# Mutating a minibinder against FAD:protein FMN transferase

A lone tyrosine stands among the strands and loops that form this site on FAD:protein FMN transferase from the Terrabacteria group. The binder has 63 residues. All structures and binding outcomes here come from computation, not measurement.

Target sequence: MNQVIEETKIWQMMGTTITLQVGHEEPSRLLAELGEWLHVYEHRFSAHDATSELMAINQAAGRQAVIVHPELFELIKLGKAHSCARNSYLNIAIGPVVQKWHIGFEDALVPTKAEITELLPLTDPHQIQLDEKMKTVFLTKPGMMIDLGALAKGYIADKLITHCRERNAAFALVNLGGNIVVFGESPRRSDGAWRIGLRNPKGSREESLAVVKLSNQSLVTSGIYERYLQNGSSVYHHIIDPKTGFPVKNDVASLTILSDSSVDGEIWTTRLFGASSLEVLKALEEQPGIEGAVVTKENQFLYTKGFEKI

Starting binder: MILRIEDIKELLKSDEIKKYKDGNIYLFYYDGVVFRYDSKKNLLLDFIDADEEEYEKKVKEEE

Predicted complex (target, then binder):
Amino acid sequence: MNQVIEETKIWQMMGTTITLQVGHEEPSRLLAELGEWLHVYEHRFSAHDATSELMAINQAAGRQAVIVHPELFELIKLGKAHSCARNSYLNIAIGPVVQKWHIGFEDALVPTKAEITELLPLTDPHQIQLDEKMKTVFLTKPGMMIDLGALAKGYIADKLITHCRERNAAFALVNLGGNIVVFGESPRRSDGAWRIGLRNPKGSREESLAVVKLSNQSLVTSGIYERYLQNGSSVYHHIIDPKTGFPVKNDVASLTILSDSSVDGEIWTTRLFGASSLEVLKALEEQPGIEGAVVTKENQFLYTKGFEKI
Amino acid sequence: MILRIEDIKELLKSDEIKKYKDGNIYLFYYDGVVFRYDSKKNLLLDFIDADEEEYEKKVKEEE
């Protein structure tokens, strides 16, 4: 029988810290393979690298359809469907607005209402035309731009877990900028379940509001204090309302989603983030296969019945 | 959930819970986890997946 060896490796990529923990007979080789895939995915999905596969689509907006890698097509198709869903705060066509704000970069600025109003017509996700057989993506208007920043980390985390399974890993934990996905049993002396802290959105990165048990699932958290632009006394967080082009205004400080896949966690945190805390909980209780927790700006900790059980 | 911050004060009333207090900071052992809790701020500061031996070691480090 081959011995399972645990190893952890850390990368600084995609604007965040990525931590991979694997159990495998040759973990260093597996981690090297995963690192190679991380570079492939960064090149595939980046809206900031002019040479990325995604930017080829954006640069051809209004001009021609672009044949793309099947995984890029898959993520765009998924993102379009959820961007077009009723009451969704997810919009993968939000790129022109996100680029205008540029929150998280040194050149971030508060745009004028007039500047945003001029950009909003370029943010219609129905204007993303997909051809399933040819694997082409066409943005029908010049100036349109897909940004996959709300989805890509979760999609990549799921792909890394799939690679671990295909390589016969005994277990893996992916922490991709706070997106947690686990596979197999924890190597610790507990019941095999992974113990994950739910971050206090107003505290330091290590402070937790609760500790949960996680098995073969994902936890994704989005919060208004993670990335913001301060302009005098005003704070503009990074979660943009696709109707207004400005940060959402509600009572939610953070939203955590429990799901089987990390991309679904990204989808549902973003789809729901602009709703009130009570509307979020109602929507989550009605959505099969996911559970969630909300921390309000008044420090209430609210959650679905299924989330309570983990 | 293993532990919610709202439940900690009641949990710590139990004599069955292994705990150590230094000022406002508790180290306590519960359900295979060592927790560090600030009772004044009502904040869960840290946790590790541990057994009782690791808990005892952590307590000695705080002394």
């Amino acid at each position: 029988m081959n011995q399972v060896i645990e190893e952890t490796k850390i990368w600084q990529m995609m604007g965040t810290t990525i931590t991979l923990q694997v159990g495998h007979e040759e973990p260093s080789r597996l981690l090297a393979e995963l690192g190679e895939w991380l570079h492939v995915y960064e090149h595939r999905f980046s809206a900031h690298d002019a040479t990325s596969e995604l930017m080829a689509i954006n640069q051809a907006a209004g001009r021609q359809a672009v044949i793309v890698h099947p995984e890029l097509f898959e993520l765009i198709k998924l993102g379009k469907a959820h961007s077009c869903a009723r009451n969704s705060y997810l919009n993968i066509a939000i790129g022109p607005v996100v680029q205008k704000w540029h929150i998280g970069f040194e050149d971030a600025l508060v745009p004028t209402k007039a500047e945003i109003t001029e950009l909003l017509p370029l943010t219609d996700p129905h204007q993303i035309q997909l051809d399933e057989k040819m694997k082409t993506v066409f943005l029908t208007k010049p100036g349109m731009m897909i940004d996959l920043g709300a989805l890509a980390k979760g999609y990549i985390a799921d792909k890394l877990i799939t690679h671990c399974r295909e390589r016969n890993a005994a277990f893996a934990l992916v922490n991709l900028g706070g997106n947690i996905v686990v596979f197999g049993e924890s190597p610790r002396r507990s019941d095999g379940a992974w113990r994950i802290g739910l971050r206090n959105p107003k505290g330091s990165r290590e402070e937790s509001l609760a500790v949960v048990k996680l098995s073969n699932q994902s936890l994704v958290t989005s919060g208004i204090y993670e990335r913001y632009l301060q302009n005098g006394s005003s704070v503009y967080h990074h979660i943009i309302d696709p109707k207004t082009g400005f940060p959402v205004k509600n009572d939610v400080a953070s939203l955590t989603i429990l799901s089987d896949s990390s991309v679904d966690g990204e989808i549902w945190t973003t789809r729901l983030f602009g709703a009130s805390s009570l509307e979020v909980l109602k929507a989550l209780e009605e959505q099969p296969g996911i559970e969630g927790a909300v921390v309000t700006k008044e420090n209430q900790f609210l959650y679905t019945k299924g989330f309570e059980k983990i | 959930m293993i532990l919610r911050i709202e439940d900690i004060k009641e949990l710590l009333k139990s004599d069955e819970i292994k705990k150590y207090k230094d000022g406002n900071i508790y180290l306590f052992y519960y359900d295979g986890v060592v927790f560090r809790y600030d009772s004044k701020k009502n904040l869960l500061l840290d946790f590790i997946d541990a057994d009782e031996e690791e808990y005892e070691k952590k307590v000695k480090e705080e002394e």

Each design is compared with the parent, the best binder so far.

## Design 1

Q: Binder Leu3 makes a backbone hydrogen bond with target Val211, and binder Val33 rests against target Arg195. What do L3I and V33F do together?

A: The modelled interface deteriorates sharply, and the parent stays. The binder can no longer be placed reliably, so contacts cannot show which mutation is responsible.

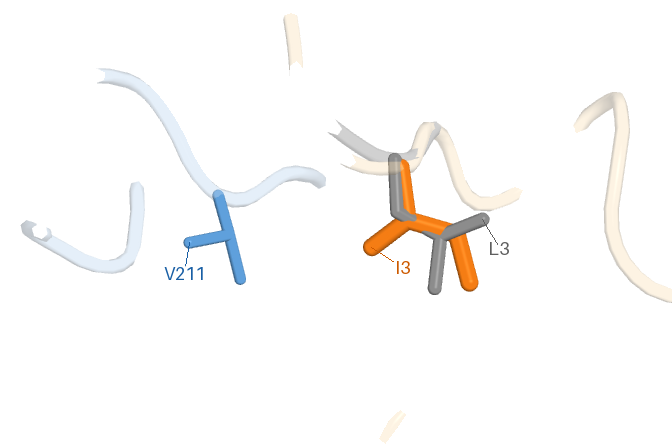
L3I near target Val211, with the old side chain gray, the new one orange and target residues blue. Throughout, dashed lines are the polar contacts of just the one model drawn; the text follows the consensus of the predictions, so the two can differ.

## Design 2

Q: Leu43, on the binder's fifth strand, only grazes target Asn200 and Glu207. How does L43V fare?

A: Predicted affinity increases, and this becomes the parent. Val43 settles against Glu207, which also gains a salt bridge from binder Lys41, although binder Val33 and Phe35 lose their packing. A short, β-branched side chain may suit the strand and let it approach the target's loop.

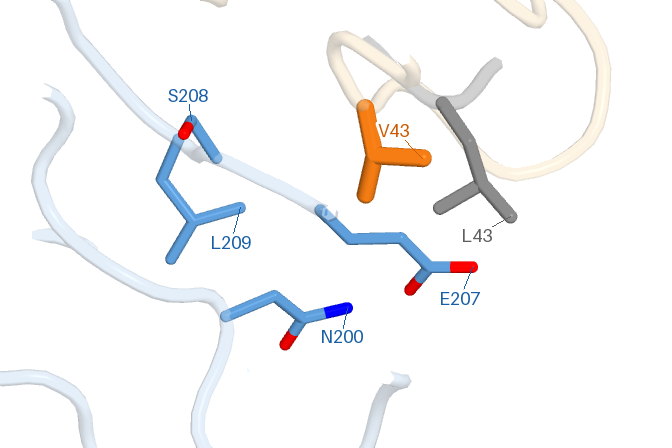
L43V with target Asn200, Glu207, Ser208 and Leu209.

## Design 3

Q: Binder Leu44 lies against target Ser208 and pairs with its backbone. What follows from L44I?

A: The result is a large predicted gain, and L44I is carried forward. Ile44 keeps both contacts and also reaches target Ala210. On the binder's first strand, Ile2 gains Ala210 and Val212, while Met1 leaves Val212, Phe301 and Tyr303 to pair with Lys213. Branching near the backbone probably improves the fit and helps both strands settle.

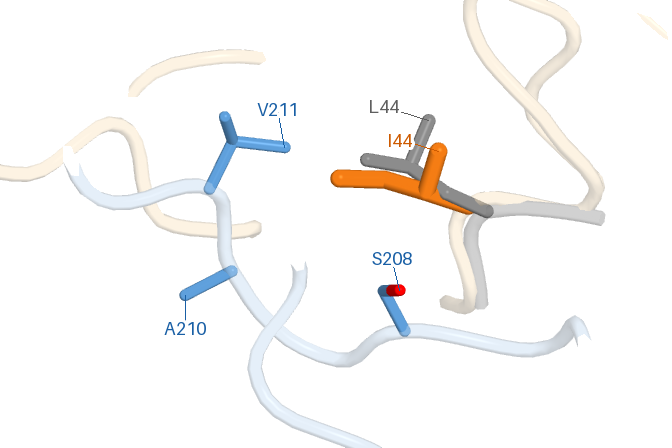
L44I with target Ser208, Ala210 and Val211.

## Design 4

Q: Asp49, on the binder's fifth strand, touches target Arg189 and forms a salt bridge with it. What is the effect of D49P?

A: The calculation strongly disfavors it, so Asp49 stays. Proline still touches Arg189 but cannot pair with its charge, and binder Ile2 loses Ala210 and Val212. The missing salt bridge is a likely cause, and proline may also distort the strand.

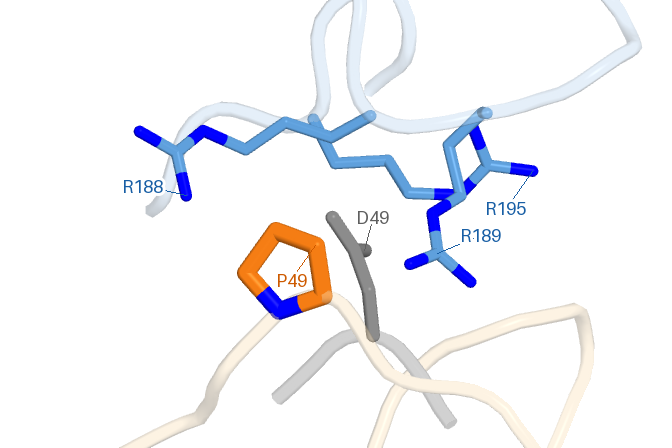
D49P with target Arg188, Arg189 and Arg195.

## Design 5

Q: In the binder's first helix, Ile5 contacts target Leu209 and Glu6 hydrogen-bonds to target Tyr303. How do I5L and E6A compare?

A: Predicted affinity decreases steeply, and neither is kept. Leu5 holds on to Leu209 and adds a backbone hydrogen bond, but Ala6 has no lasting contact. Losing the bond to Tyr303 may matter, though the two mutations cannot be separated.

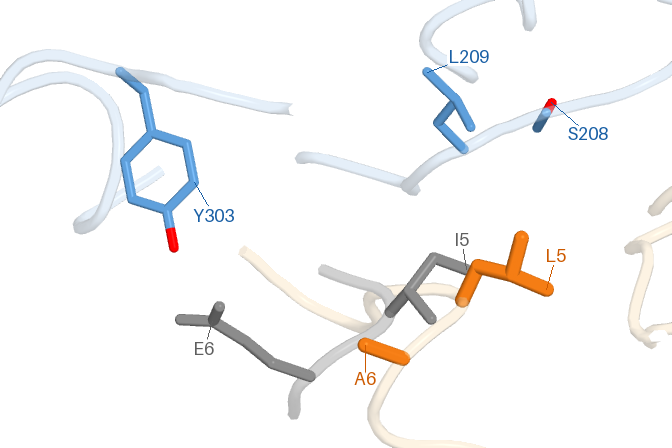
I5L and E6A with target Ser208, Leu209 and Tyr303.

## Design 6

Q: Binder Met1 pairs with the backbone of target Lys213 and touches Lys213 and Glu308, while binder Ile44 meets Ser208 and Ala210. What happens with M1W and I44S?

A: A large predicted loss leaves the parent in place. Trp1 spreads over target Val211, Val212 and Lys213 and takes over Ile2's backbone bonds to Glu308 and Ile310. Ser44 merely brushes the target and loses the backbone bond to Ser208. Either the shifted first strand or the loosened fifth could be responsible.

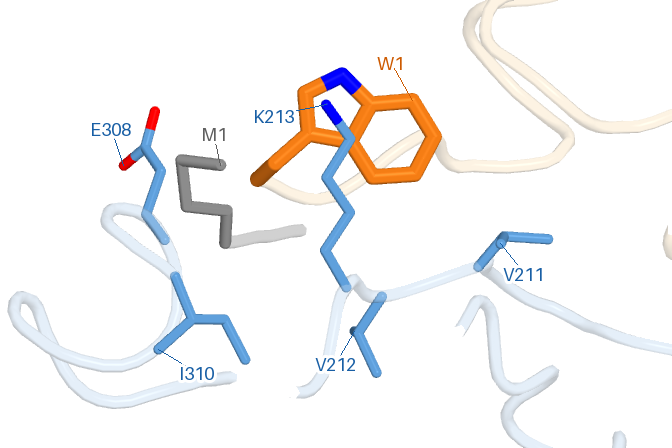
M1W with target Val211, Val212, Lys213, Glu308 and Ile310.

## Design 7

Q: Val33, on the binder's fourth strand, lies against target Arg195 in this parent, and binder Glu63 has no stable contact. What do V33T and E63Q bring?

A: The modelled interface improves, and both enter the parent. Thr33 hydrogen-bonds to target Arg189, binder Met1 gains Ile310, and Gln63 stays free. A hydroxyl on a valine-sized side chain plausibly suits this arginine-rich patch, but neither mutation is tested alone.

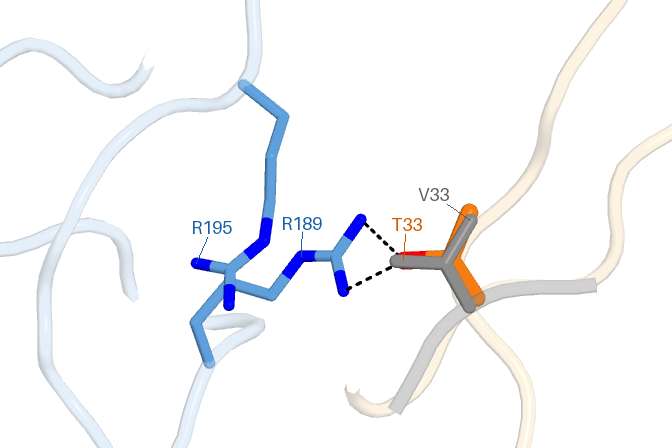
V33T with target Arg189 and Arg195.

## Design 8

Q: Binder Asn42, on the fifth strand, makes only glancing contact with target Leu209. Does N42E matter?

A: Predicted affinity is essentially unchanged, and the parent is retained. Glu42 is just as marginal a neighbor of Leu209, so its charge probably has little to act on.

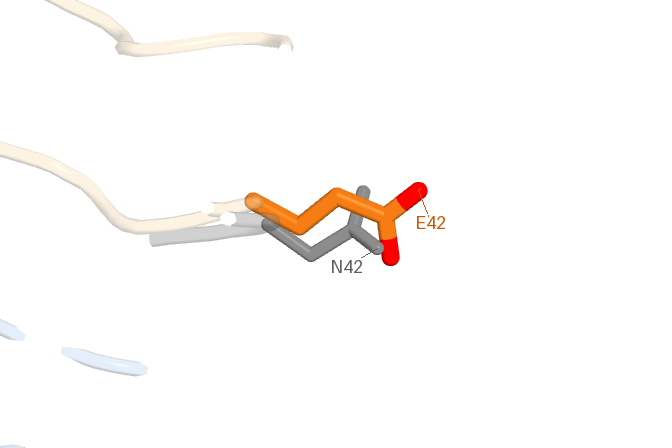
N42E, with no target residue close enough to be drawn.

## Design 9

Q: Binder Val43 sits against target Glu207. What does V43D do?

A: The modelled interface deteriorates greatly, so valine stays. Asp43 gains a hydrogen bond to target Asn200 but puts a negative charge beside Glu207, and binder Met1 loses Lys213. Repulsion probably outweighs the new bond.

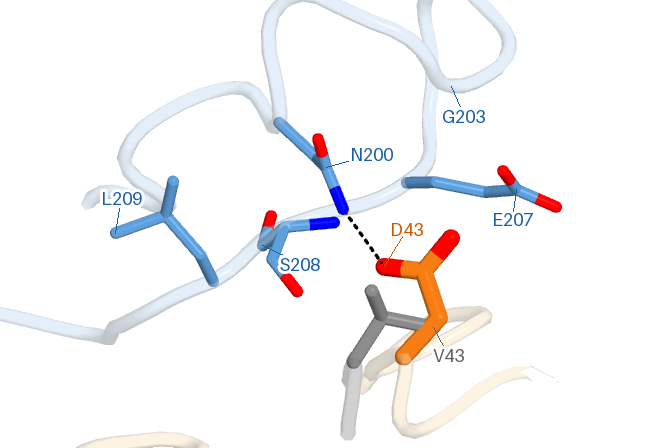
V43D with target Asn200, Gly203, Glu207, Ser208 and Leu209.

## Design 10

Q: Binder Ile44 pairs with the backbone of target Ser208 and covers Ser208 and Ala210. How is I44Y received?

A: It is heavily disfavored by the calculation and is dropped. Tyr44 keeps those contacts and adds Leu209, and binder Phe35 reaches Val211. However, Met1 loses its packing against Lys213, Glu308 and Ile310, suggesting that the ring's bulk unsettles the first strand.

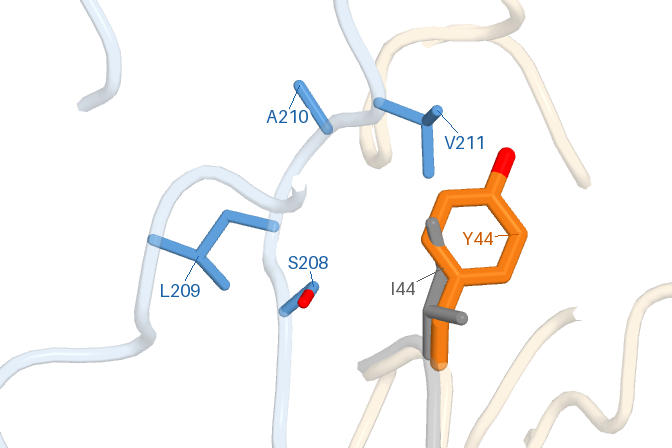
I44Y with target Ser208, Leu209, Ala210 and Val211.

## Design 11

Q: Starting again from Ile44 against target Ser208 and Ala210, what comes of I44F?

A: This too is a large predicted loss, and Ile44 remains. Phe44 makes the same contacts as tyrosine, while binder Ile2 loses its backbone bonds to Glu308 and Ile310. With both aromatics disfavored, the ring is a likelier problem than the hydroxyl.

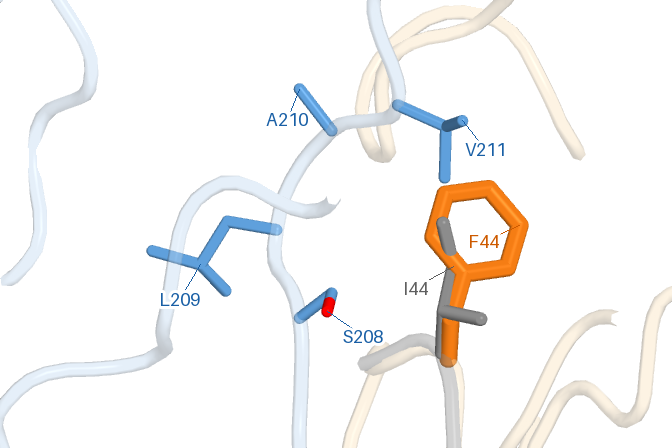
I44F with target Ser208, Leu209, Ala210 and Val211.

## Design 12

Q: Binder Ile17, in a loop, has no persistent target contact, and Phe35, on the fourth strand, skims target Val211. What changes with I17V and F35Y?

A: The calculation shows no clear preference, so the parent stands. Tyr35 meets Val211 more fully and Val17 remains free. The added contact seems worth little, unless the mutations offset each other.

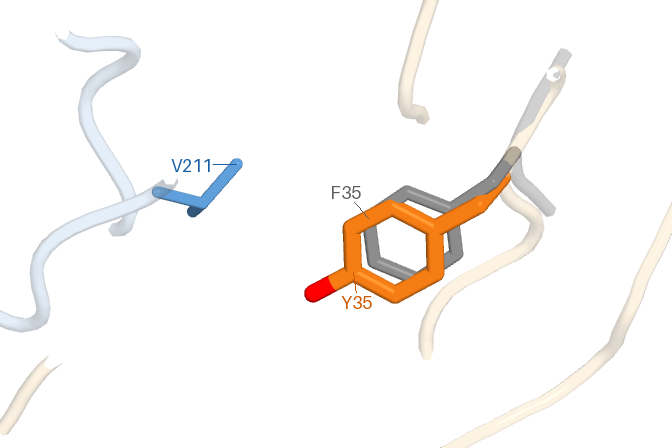
F35Y with target Val211.

## Design 13

Q: Binder Arg4 lies against target Phe301 and Tyr303, hydrogen-bonding to the latter. Binder Asp31, in a loop, has salt bridges to Arg195 and Lys213 and a backbone hydrogen bond to Arg189, but sits near Asp191. What results from R4Y and D31L?

A: Predicted affinity decreases markedly, and both are discarded. Tyr4 contacts Ala210 instead of the aromatic pair, and Leu31 hardly reaches Arg189 and Arg195. The lost polar bonds probably cost more than relieving repulsion from Asp191 returns, though each mutation's share is unknown.

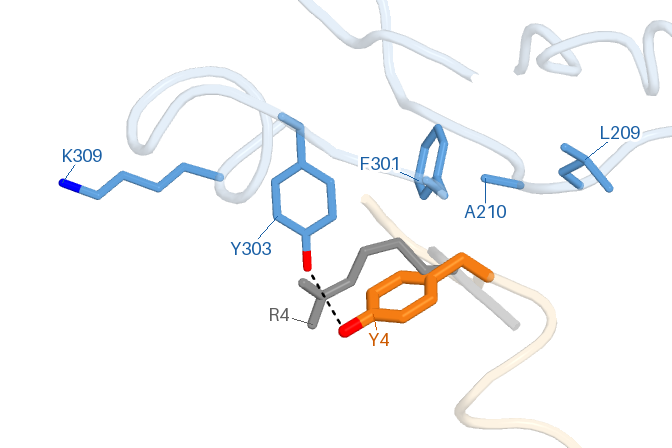
R4Y with target Leu209, Ala210, Phe301, Tyr303 and Lys309.

## Design 14

Q: Binder Val43 contacts target Glu207, which also pairs with binder Lys41. What is the outcome of V43H?

A: The predicted loss is large, and the parent is kept. His43 still touches Glu207, but the Lys41 salt bridge disappears. That bridge is also absent with the original leucine, so larger side chains may obstruct it.

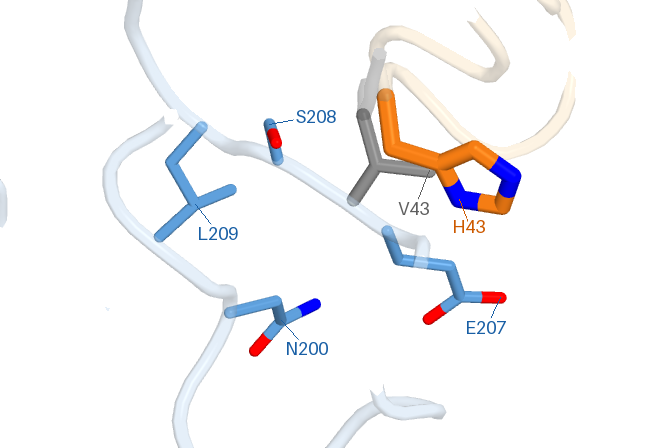
V43H with target Asn200, Glu207, Ser208 and Leu209.

## The best design

Design 7 is best overall. It carries V33T, L43V, L44I and E63Q, and shows a large predicted gain over the start, with a confidently modelled interface.

Final binder: MILRIEDIKELLKSDEIKKYKDGNIYLFYYDGTVFRYDSKKNVILDFIDADEEEYEKKVKEEQ

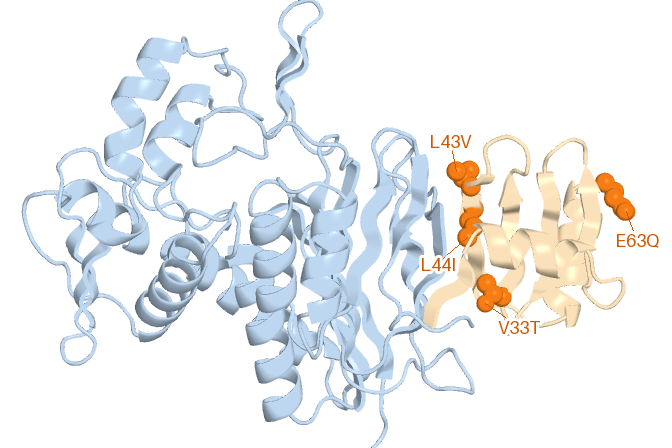
The final complex, with the target pale blue, the binder pale orange and side chains that differ from the start as orange spheres.

## What this target wants

The predictions favor backbone pairing by two binder strands: residues 1 to 3 with target Val211, Lys213, Glu308 and Ile310, and residue 44 with Ser208. Nonpolar side chains accompany it, with binder Ile2 against Ala210, Val212, Phe301 and Phe307, Ile5 against Leu209, and Phe47 against Arg195, Gly197 and Val211.

The clearest preferences are for compact, β-branched, nonpolar residues at binder positions 43 and 44. Valine at 43 is favored over leucine, aspartate and histidine, and isoleucine at 44 over leucine and aromatic rings.

Around this core, the favored design meets the target's positive charges with Asp7 (Lys309), Asp31 (Arg195 and Lys213), and Thr33 and Asp49 (Arg189). Binder Arg4 and Glu6 hydrogen-bond to Tyr303, and Lys41 pairs with Glu207. Of these, only Asp49 is mutated on its own.

The predictions argue against negative charge at binder position 43, bulk at 43 or 44, proline at 49, and extra local contacts that displace the first strand.